Nanobody mutations against a Flavobacteriales L-threonylcarbamoyladenylate synthase

The starting design was a 126-residue nanobody that the modelling could not place with confidence on its target, L-threonylcarbamoyladenylate synthase from Flavobacteriales. All structures here were computed, and every verdict on binding is a prediction rather than a measurement.

Target sequence: MENILKILESGKLLLSPTDTIWGILCDATNKYAVDKVYKLKKRSESKAMVCMVSNLDMLKEYIPELPKNIMKYVFSDRPTSVIYSNPIGIAHNALGDEKTVAIRIVNHDFCTPLISAFGKPLISTSANLSGQKQPTSYTDISDEIITGVDHIIKREINKVNNRSSRIIKLEKTGKIIIIRA

Starting nanobody: QVQLVESGGGLVQAGDSLRLSCAASGRIDDNYAMAWFRQAPGKEREFVAAIILVGDRTYYADSVRGRFTISKDNAKNTVNLRMNSLKSEDTAIYYCAAIPIGYNDRLRRPEKYAYWGQGTQVTVSS

Structure prediction before any mutation:
Amino acid sequence: MENILKILESGKLLLSPTDTIWGILCDATNKYAVDKVYKLKKRSESKAMVCMVSNLDMLKEYIPELPKNIMKYVFSDRPTSVIYSNPIGIAHNALGDEKTVAIRIVNHDFCTPLISAFGKPLISTSANLSGQKQPTSYTDISDEIITGVDHIIKREINKVNNRSSRIIKLEKTGKIIIIRA
Amino acid sequence: QVQLVESGGGLVQAGDSLRLSCAASGRIDDNYAMAWFRQAPGKEREFVAAIILVGDRTYYADSVRGRFTISKDNAKNTVNLRMNSLKSEDTAIYYCAAIPIGYNDRLRRPEKYAYWGQGTQVTVSS
């Protein structure tokens, strides 16, 4: 654990299983780490990235105006990312159009304690080059991603998981829109 | 620090099989790649095979694909190269090498590897 925390603090990239598919993780508050993710994935900066937090208190640190009508989605057994506007403290280059970011409270035996110990949100983006199919397991991850990350978490190597998170958006009206079911 | 020691080289006939082993001492963890390179007389050191220790991801030069197999033995902390259907052009000194992961394009490039063994000779006669 301590070695992994130092890797994150240095702005380096982790390849890790998550509560959904395998992801590329880095410090979501470190613009240089986020830039390395964009370069590795060959991804444009036009879309909001997904971040993971370990609990509600951490979420509130970055989204101070948290409406109550989303709580059933935030705490759903189904992994759910909520798109929020105007986060504070998230790296600017991780934000999408109109200063948005998708955030999920993760429930995962490795990710949850890691993020709690790190004390800051992690980027969690799918472990594939932009435009390519998302991996269902470690063996599906392309060579470019495998060799381009700084550290690989040796967990769930043989596990197959093809479920991505649900994505919802809270509009300024308070209306909830399902972006991805 | 890491020390690598190759073994298993020797003289064999074309068509034979041979198994090379690379024993690693010191601290190699799962976040390393280990590789075999070879160097024939008068030629540059060339990539043969590599394995990323997390999940045993393997990579091969086109000239050996289907004939050679790289694998690891976690109990002995060794990486092995099984060489089947050997040809005279496989004659070379074979080197074991190791590198931490995190360097793009580096598995095939000998100048990127941090740790090297002393080499073991493989000679394939007709």
């Amino acid at each position: 654990m301590e070695n992994i925390l130092k890797i994150l603090e240095s702005g380096k990239l982790l390849l890790s299983p998550t509560d959904t598919i395998w992801g590329i993780l880095c410090d979501a508050t470190n613009k240089y780490a986020v830039d390395k993710v964009y370069k590795l994935k060959k991804r444009s900066e036009s879309k909001a990235m997904v971040c993971m937090v370990s609990n509600l208190d951490m979420l509130k640190e970055y989204i101070p105006e948290l409406p109550k009508n989303i709580m059933k989605y935030v705490f759903s057994d189904r992994p759910t990312s909520v798109i929020y506007s105007n986060p504070i403290g998230i790296a600017h280059n991780a934000l999408g159009d109109e200063k948005t970011v998708a955030i999920r409270i993760v429930n995962h035996d490795f990710c949850t304690p890691l993020i709690s110990a790190f004390g800051k949100p992690l980027i969690s983006t799918s472990a594939n080059l932009s435009g390519q199919k998302q991996p269902t397991s470690y063996t599906d991850i392309s060579d470019e991603i495998i060799t381009g990350v700084d550290h690989i978490i040796k967990r769930e190597i043989n596990k197959v998981n093809n479920r991505s998170s649900r994505i919802i958006k809270l509009e300024k009206t308070g209306k909830i829109i399902i972006i991805r079911a | 620090q890491v020390q690598l020691v190759e073994s298993g080289g020797g003289l064999v006939q074309a068509g034979d099989s041979l198994r090379l082993s690379c024993a690693a001492s010191g601290r190699i963890d799962d976040n390393y790649a280990m590789a075999w390179f070879r160097q024939a007389p008068g030629k540059e050191r060339e990539f043969v095979a590599a394995i990323i220790l997390v999940g045993d991801r393997t990579y091969y030069a086109d000239s050996v694909r289907g004939r050679f197999t790289i694998s690891k033995d976690n109990a002995k902390n060794t990486v092995n190269l099984r060489m089947n259907s050997l040809k005279s052009e496989d004659t070379a000194i074979y080197y074991c090498a190791a590198i931490p992961i995190g360097y793009n394009d580096r598995l095939r490039r000998p100048e990127k590897y941090a740790y090297w063994g002393q080499g073991t000779q493989v000679t394939v006669s007709s």

Numbering runs sequentially along each chain, without an antibody scheme. Mutations are always in the nanobody, and each candidate was built from the current lead and compared with it.

1. R to Y at position 106, in CDR3, gave a large predicted gain. The nanobody now had a credible pose, yet Y106 only grazed the target's T147, so its contacts did not explain the size of the effect. This candidate became the current lead.

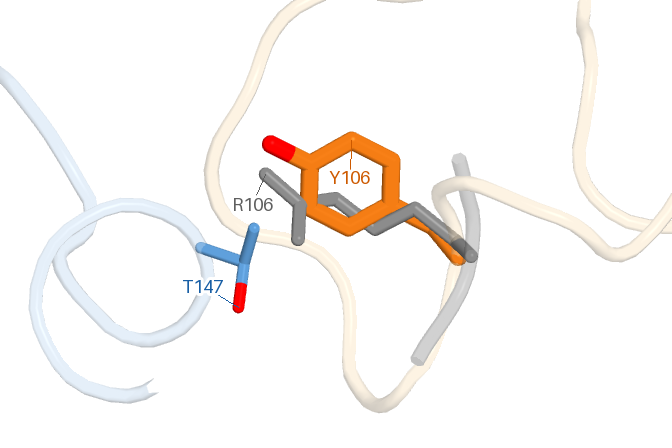
R to Y at position 106 near T147, with the old side chain gray, the new one orange and target residues blue. Each close-up shows one of several predicted models, with close polar atoms joined by dashes; the discussion ignores those that don't recur across predictions.

2. Y to F at position 59 (CDR2), N to H at position 104 and D to V at position 105 (both CDR3) were together predicted to bind better. Y59 had hydrogen-bonded to and rested on the target's D143; F59, lacking the hydroxyl, lay against D143 and T147. Positions 104 and 105, previously without stable contacts, both formed backbone-to-backbone hydrogen bonds with T147. H104 also leaned on the target's L40 and G148, and V105 on T147.

Elsewhere, the nanobody's Y103 picked up the target's L13 and K36, while its V54 and R57 stopped packing against the target's Y138. Closer pairing of CDR3 with the target backbone plausibly helped, but no single mutation could be credited. All three were carried forward.

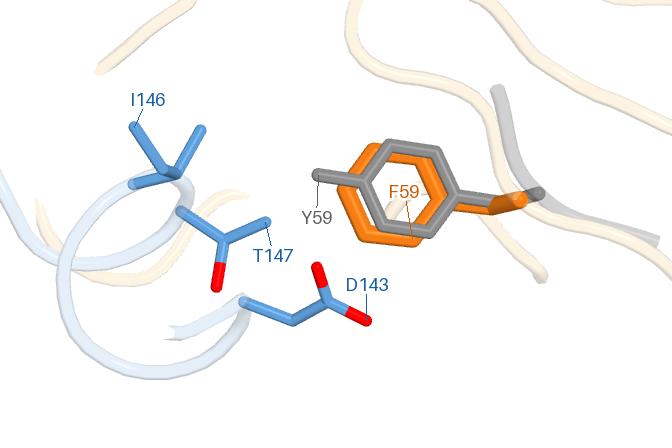
Y to F at position 59, with the target's D143, I146 and T147.

3. With I to L at position 101, in CDR3, the nanobody was predicted to bind more tightly. Isoleucine had touched the target's D150, H151 and I152, whereas leucine touched only I152. Moving the branch point away from the backbone may have given a more comfortable hydrophobic fit. L101 joined the current lead.

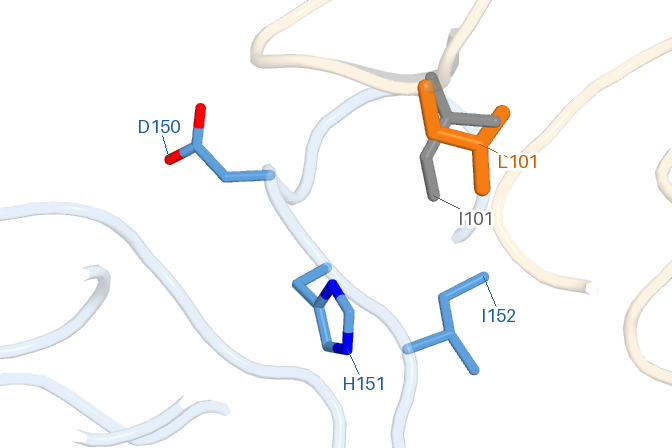
I to L at position 101, beside the target's D150, H151 and I152.

4. Y to H at position 103, in CDR3, brought a large predicted loss. Tyrosine had packed against the target's L13 and K36 and hydrogen-bonded to the K36 backbone. Histidine kept only the hydrogen bond from its own backbone to the target's D150. The backbone bond between the nanobody's H104 and the target's G148 also went, as did the bond from its R57 to the Y138 backbone. A smaller, more polar ring was probably a poor match for leucine and the hydrocarbon stretch of lysine.

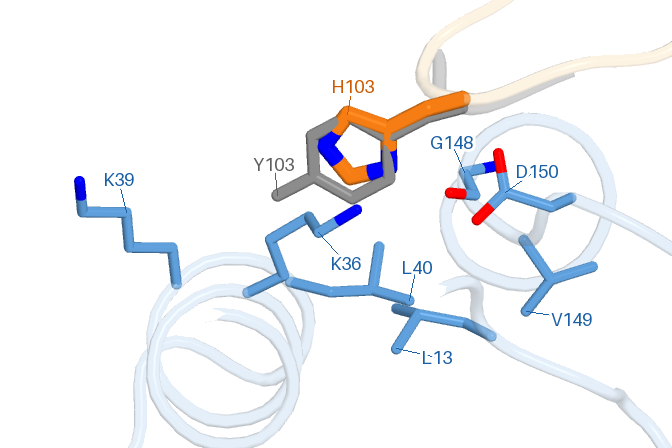
Y to H at position 103, with target residues including L13, K36 and D150.

5. G to V at position 55, in CDR2, was predicted to bind far worse. Glycine had sat just within reach of the target's Y138 and I157, and with valine no reliable pose emerged. There may have been no room for a side chain, or the loop may have needed glycine's backbone freedom.

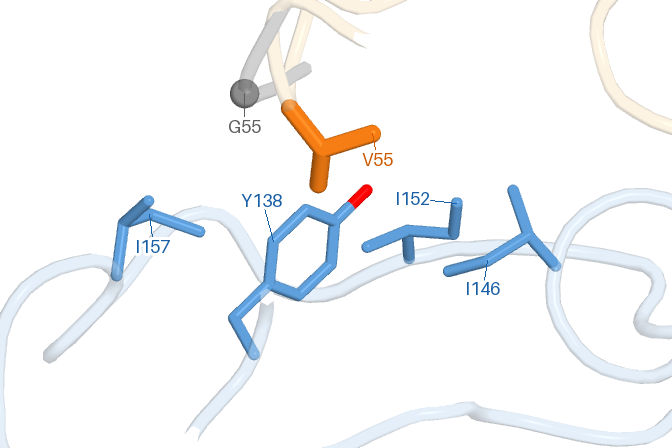
G to V at position 55, overlaid on the earlier pose near the target's Y138 and I157.

6. After N to S at position 31, in CDR1, predicted binding was much weaker. Asparagine had rested on the target's H151 and hydrogen-bonded to the I152 backbone. The serine candidate could not be placed confidently, perhaps because its shorter side chain could not reach that backbone.

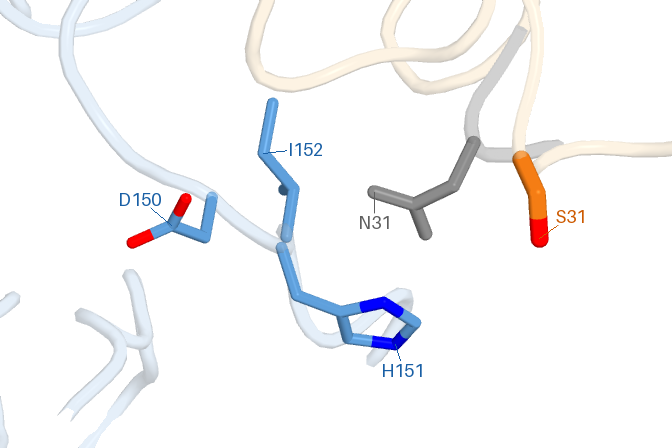
N to S at position 31, superimposed on the earlier pose by the target's H151 and I152.

7. L to G at position 101 produced a large predicted loss. The nanobody took a different pose, in which the G101 backbone hydrogen-bonded to the target's N55, L56 and D57. Those bonds evidently did not make up for the old arrangement. Removing leucine's contact with I152 and loosening CDR3 could both have contributed.

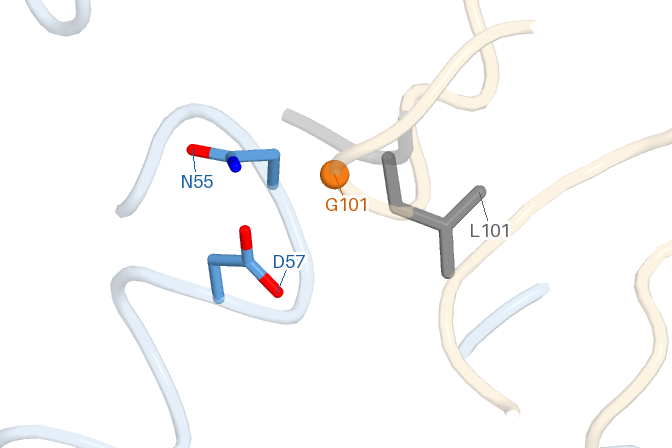
L to G at position 101, with the old nanobody laid onto the new pose near the target's N55 and D57.

8. G to V at position 102, in CDR3, was predicted to bind much more weakly. Glycine had brushed the target's T147, V149 and D150; valine made no lasting contact, and the pose changed. Branching so close to the backbone may have disfavored the loop's shape.

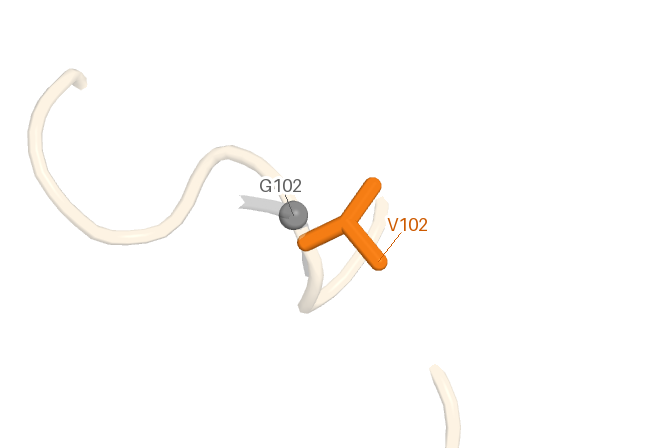
G to V at position 102, with the old nanobody laid onto the new pose and no target residue near enough to draw.

9. Y to S at position 103 was predicted to bind worse. Like histidine, serine kept the backbone bond to the target's D150 but gave up L13 and K36. The nanobody's H104 lost its backbone bonds to T147 and G148, and its F59 came off T147, although its R57 regained contact with Y138. This suggested that the large ring also steadied its neighbors. The contacts did not show why serine cost less than histidine.

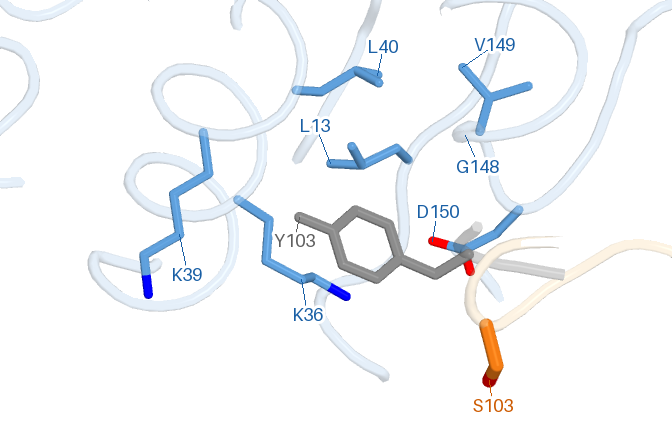
Y to S at position 103, shown with the target's L13, K36, D150 and nearby residues.

10. Combining N to S at position 31, F to Y at position 59 and L to V at position 107 (CDR3) led to a large predicted loss. The pose changed: S31 lost asparagine's hold on the target's H151 and I152, V107 lost leucine's contact with T147, and Y59 only skimmed the target's N107, where phenylalanine had covered D143 and T147. S31 had already been damaging alone, so the other two could not be judged.

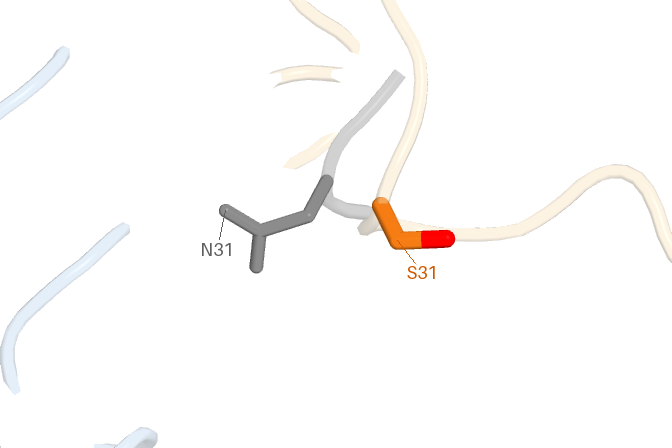
N to S at position 31, with the old nanobody laid onto the new pose and no target residue within drawing range.

11. V to G at position 54 (CDR2), L to N at position 101 and G to R at position 102 were jointly predicted to bind far worse. No dependable pose remained. V54 had packed on the target's I152 and K154 and hydrogen-bonded through its backbone to Y138, L101 had also touched I152, and G102 had lain lightly by T147, V149 and D150. Stripping both hydrophobic partners from I152 was a plausible cause, though this candidate could not isolate it.

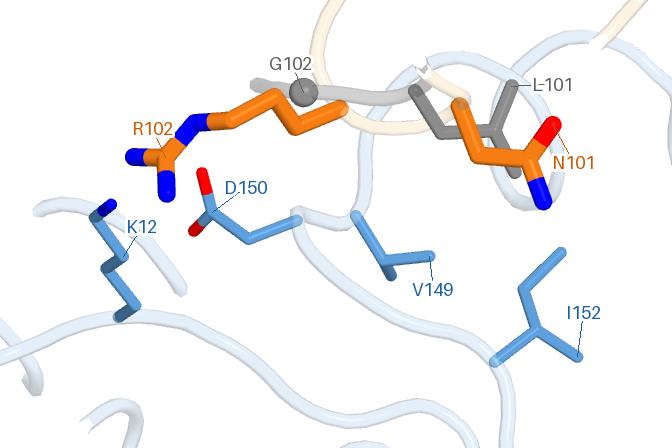
G to R at position 102 and L to N at position 101, overlaid on the earlier pose with the target's K12, V149, D150 and I152.

12. G to E at position 55 caused a large predicted loss. As with valine, the model found no convincing pose. Two very different side chains had now failed where glycine approached the target's Y138 and I157, pointing to limited space or a backbone requirement.

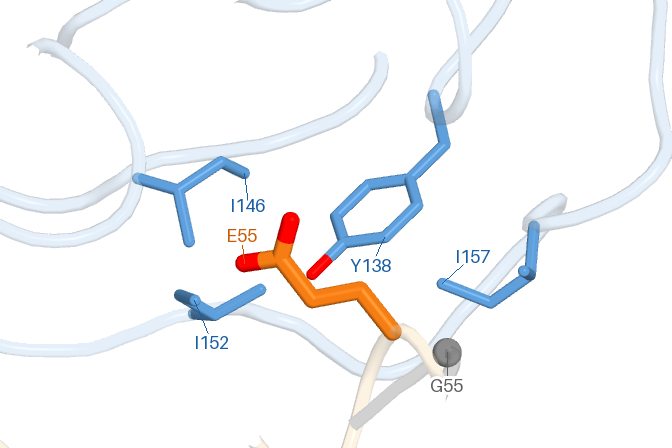
G to E at position 55, placed on the earlier pose near the target's Y138 and I157.

13. Y to R at position 106, a return to the starting residue, was predicted to bind better. Neither residue held a stable contact in this setting, and the nanobody's R57 lost its bond to the target's Y138 backbone, so the contacts offered no explanation. Tyrosine's early benefit apparently depended on the surrounding sequence, which had since changed. This candidate became the current lead.

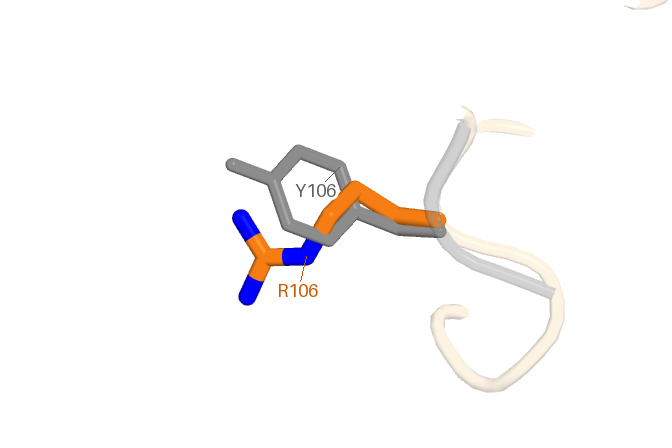
Y to R at position 106, with no target residue close enough to appear.

14. Y to F at position 103 left predicted binding about the same. Phenylalanine kept the packing on the target's L13 and K36 and the backbone bond to D150, losing only the bond to the K36 backbone. Set beside histidine and serine, this suggested that the six-membered ring mattered more than the hydroxyl. The current lead kept Y103.

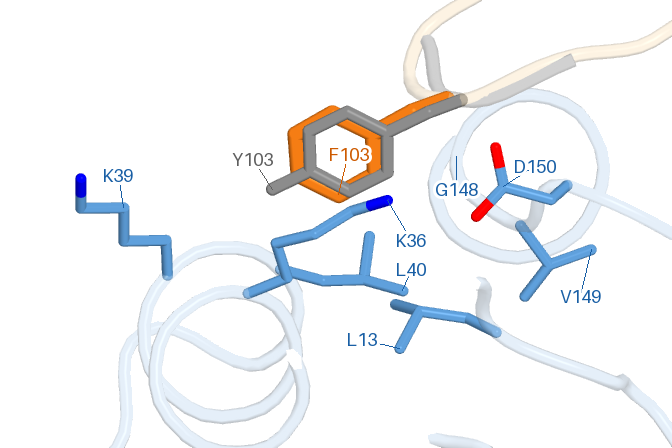
Y to F at position 103, among target residues including L13, K36 and D150.

15. L to F at position 101 was predicted to bind far more weakly. Phenylalanine spread beyond the target's I152 to I146, T147, V149 and D150, but the nanobody's Y103 lost its bond to the K36 backbone, and its H104 lost the backbone bond to G148. The bulky ring probably pushed CDR3 out of position, at a cost the added packing did not repay.

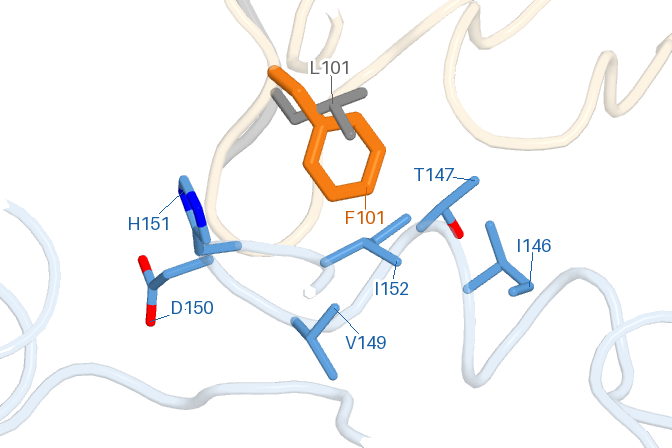
L to F at position 101, with the target's I146, T147, V149, D150, H151 and I152.

16. N to S at position 31, R to T at position 57 (CDR2) and Y to D at position 103 added up to a large predicted loss. The candidate had no trustworthy pose. R57 had formed a salt bridge with the target's D143, hydrogen-bonded to the I141 backbone and packed on I146, a combination threonine was unlikely to reproduce. However, N31's bonds to H151 and I152 and Y103's hold on L13 and K36 went too, so the blame could not be divided.

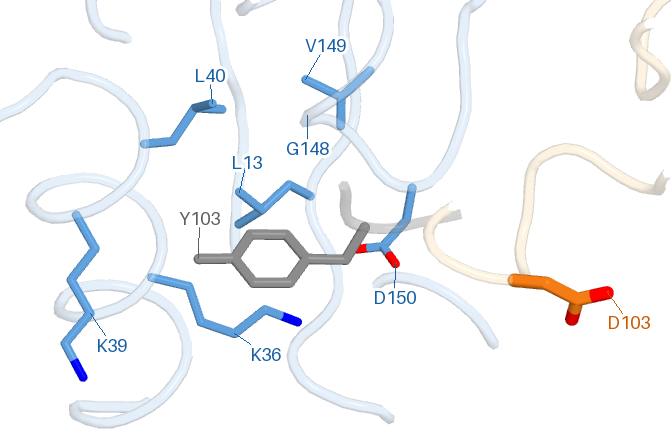
Y to D at position 103, superimposed on the earlier pose near the target's L13, K36 and D150.

17. With R to Y at position 57, F to P at position 59 and Y to I at position 103, the nanobody was predicted to bind much worse. Again its placement was uncertain. The mutations removed the charge facing the target's D143, the ring over D143 and T147, and the ring against L13 and K36. Proline may also have distorted the nanobody's strand, but none of these effects was isolated.

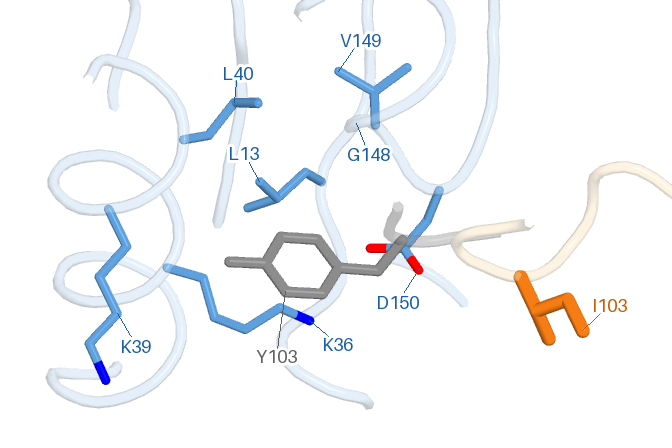
Y to I at position 103, overlaid on the earlier pose by the target's L13, K36 and D150.

18. G to R at position 102, now alone, made no appreciable difference to predicted binding. Like glycine, arginine only grazed the target's T147, V149 and D150. Size was therefore unlikely to have been valine's problem, since a long side chain without early branching was tolerated. It also made positions 54 and 101 the likelier culprits in candidate 11. The current lead kept G102.

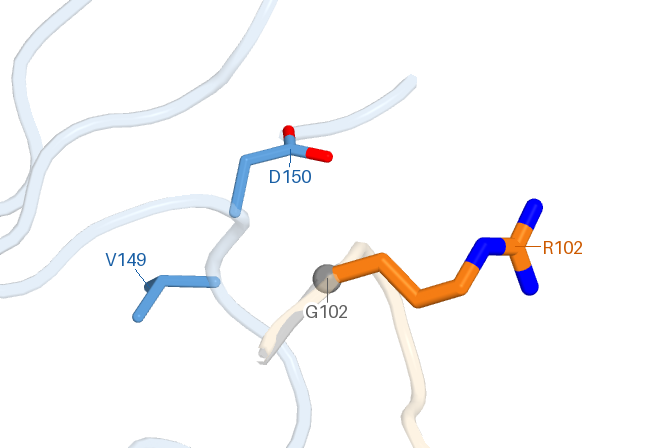
G to R at position 102, next to the target's V149 and D150.

The best design overall was candidate 13, which had a confidently modelled interface and was predicted to bind far better than the start. It carried Y to F at position 59, I to L at position 101, N to H at position 104 and D to V at position 105, with position 106 back at arginine.

Final nanobody: QVQLVESGGGLVQAGDSLRLSCAASGRIDDNYAMAWFRQAPGKEREFVAAIILVGDRTFYADSVRGRFTISKDNAKNTVNLRMNSLKSEDTAIYYCAAIPLGYHVRLRRPEKYAYWGQGTQVTVSS

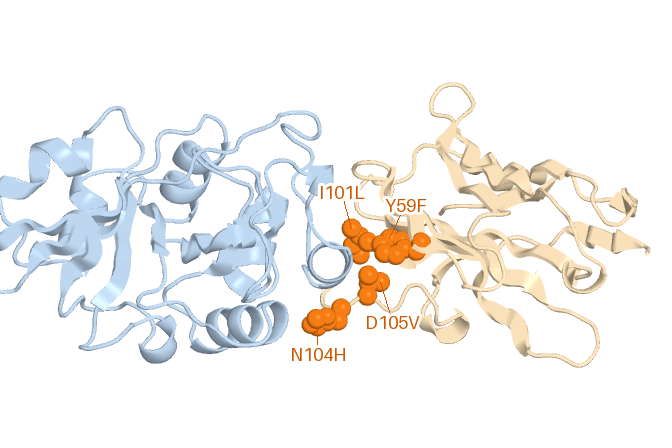
The final complex, with the target pale blue, the nanobody pale orange and side chains differing from the start as orange spheres.

Against this target, the predictions favored a CDR3 lying along residues 147 to 150. The nanobody's H104 and V105 paired with the backbone at T147 and G148, while V105, L107 and F59 packed around T147. The clearest side-chain preferences were tyrosine or phenylalanine at position 103 for the target's L13 and K36, leucine at 101 for I152, asparagine at 31 for H151 and the I152 backbone, and glycine at 55. The modelled interface also used the nanobody's V54 against I152 and K154, and salt bridges from its R57 to D143 and its D30 to K154, though none of these positions was tested alone.

The predictions argued against histidine or serine at nanobody position 103, glycine or phenylalanine at 101, serine at 31, valine or glutamate at 55, and valine at 102. Overall, they favored side chains that fitted their sites while preserving CDR3's backbone hydrogen bonds over those that simply touched more of the target.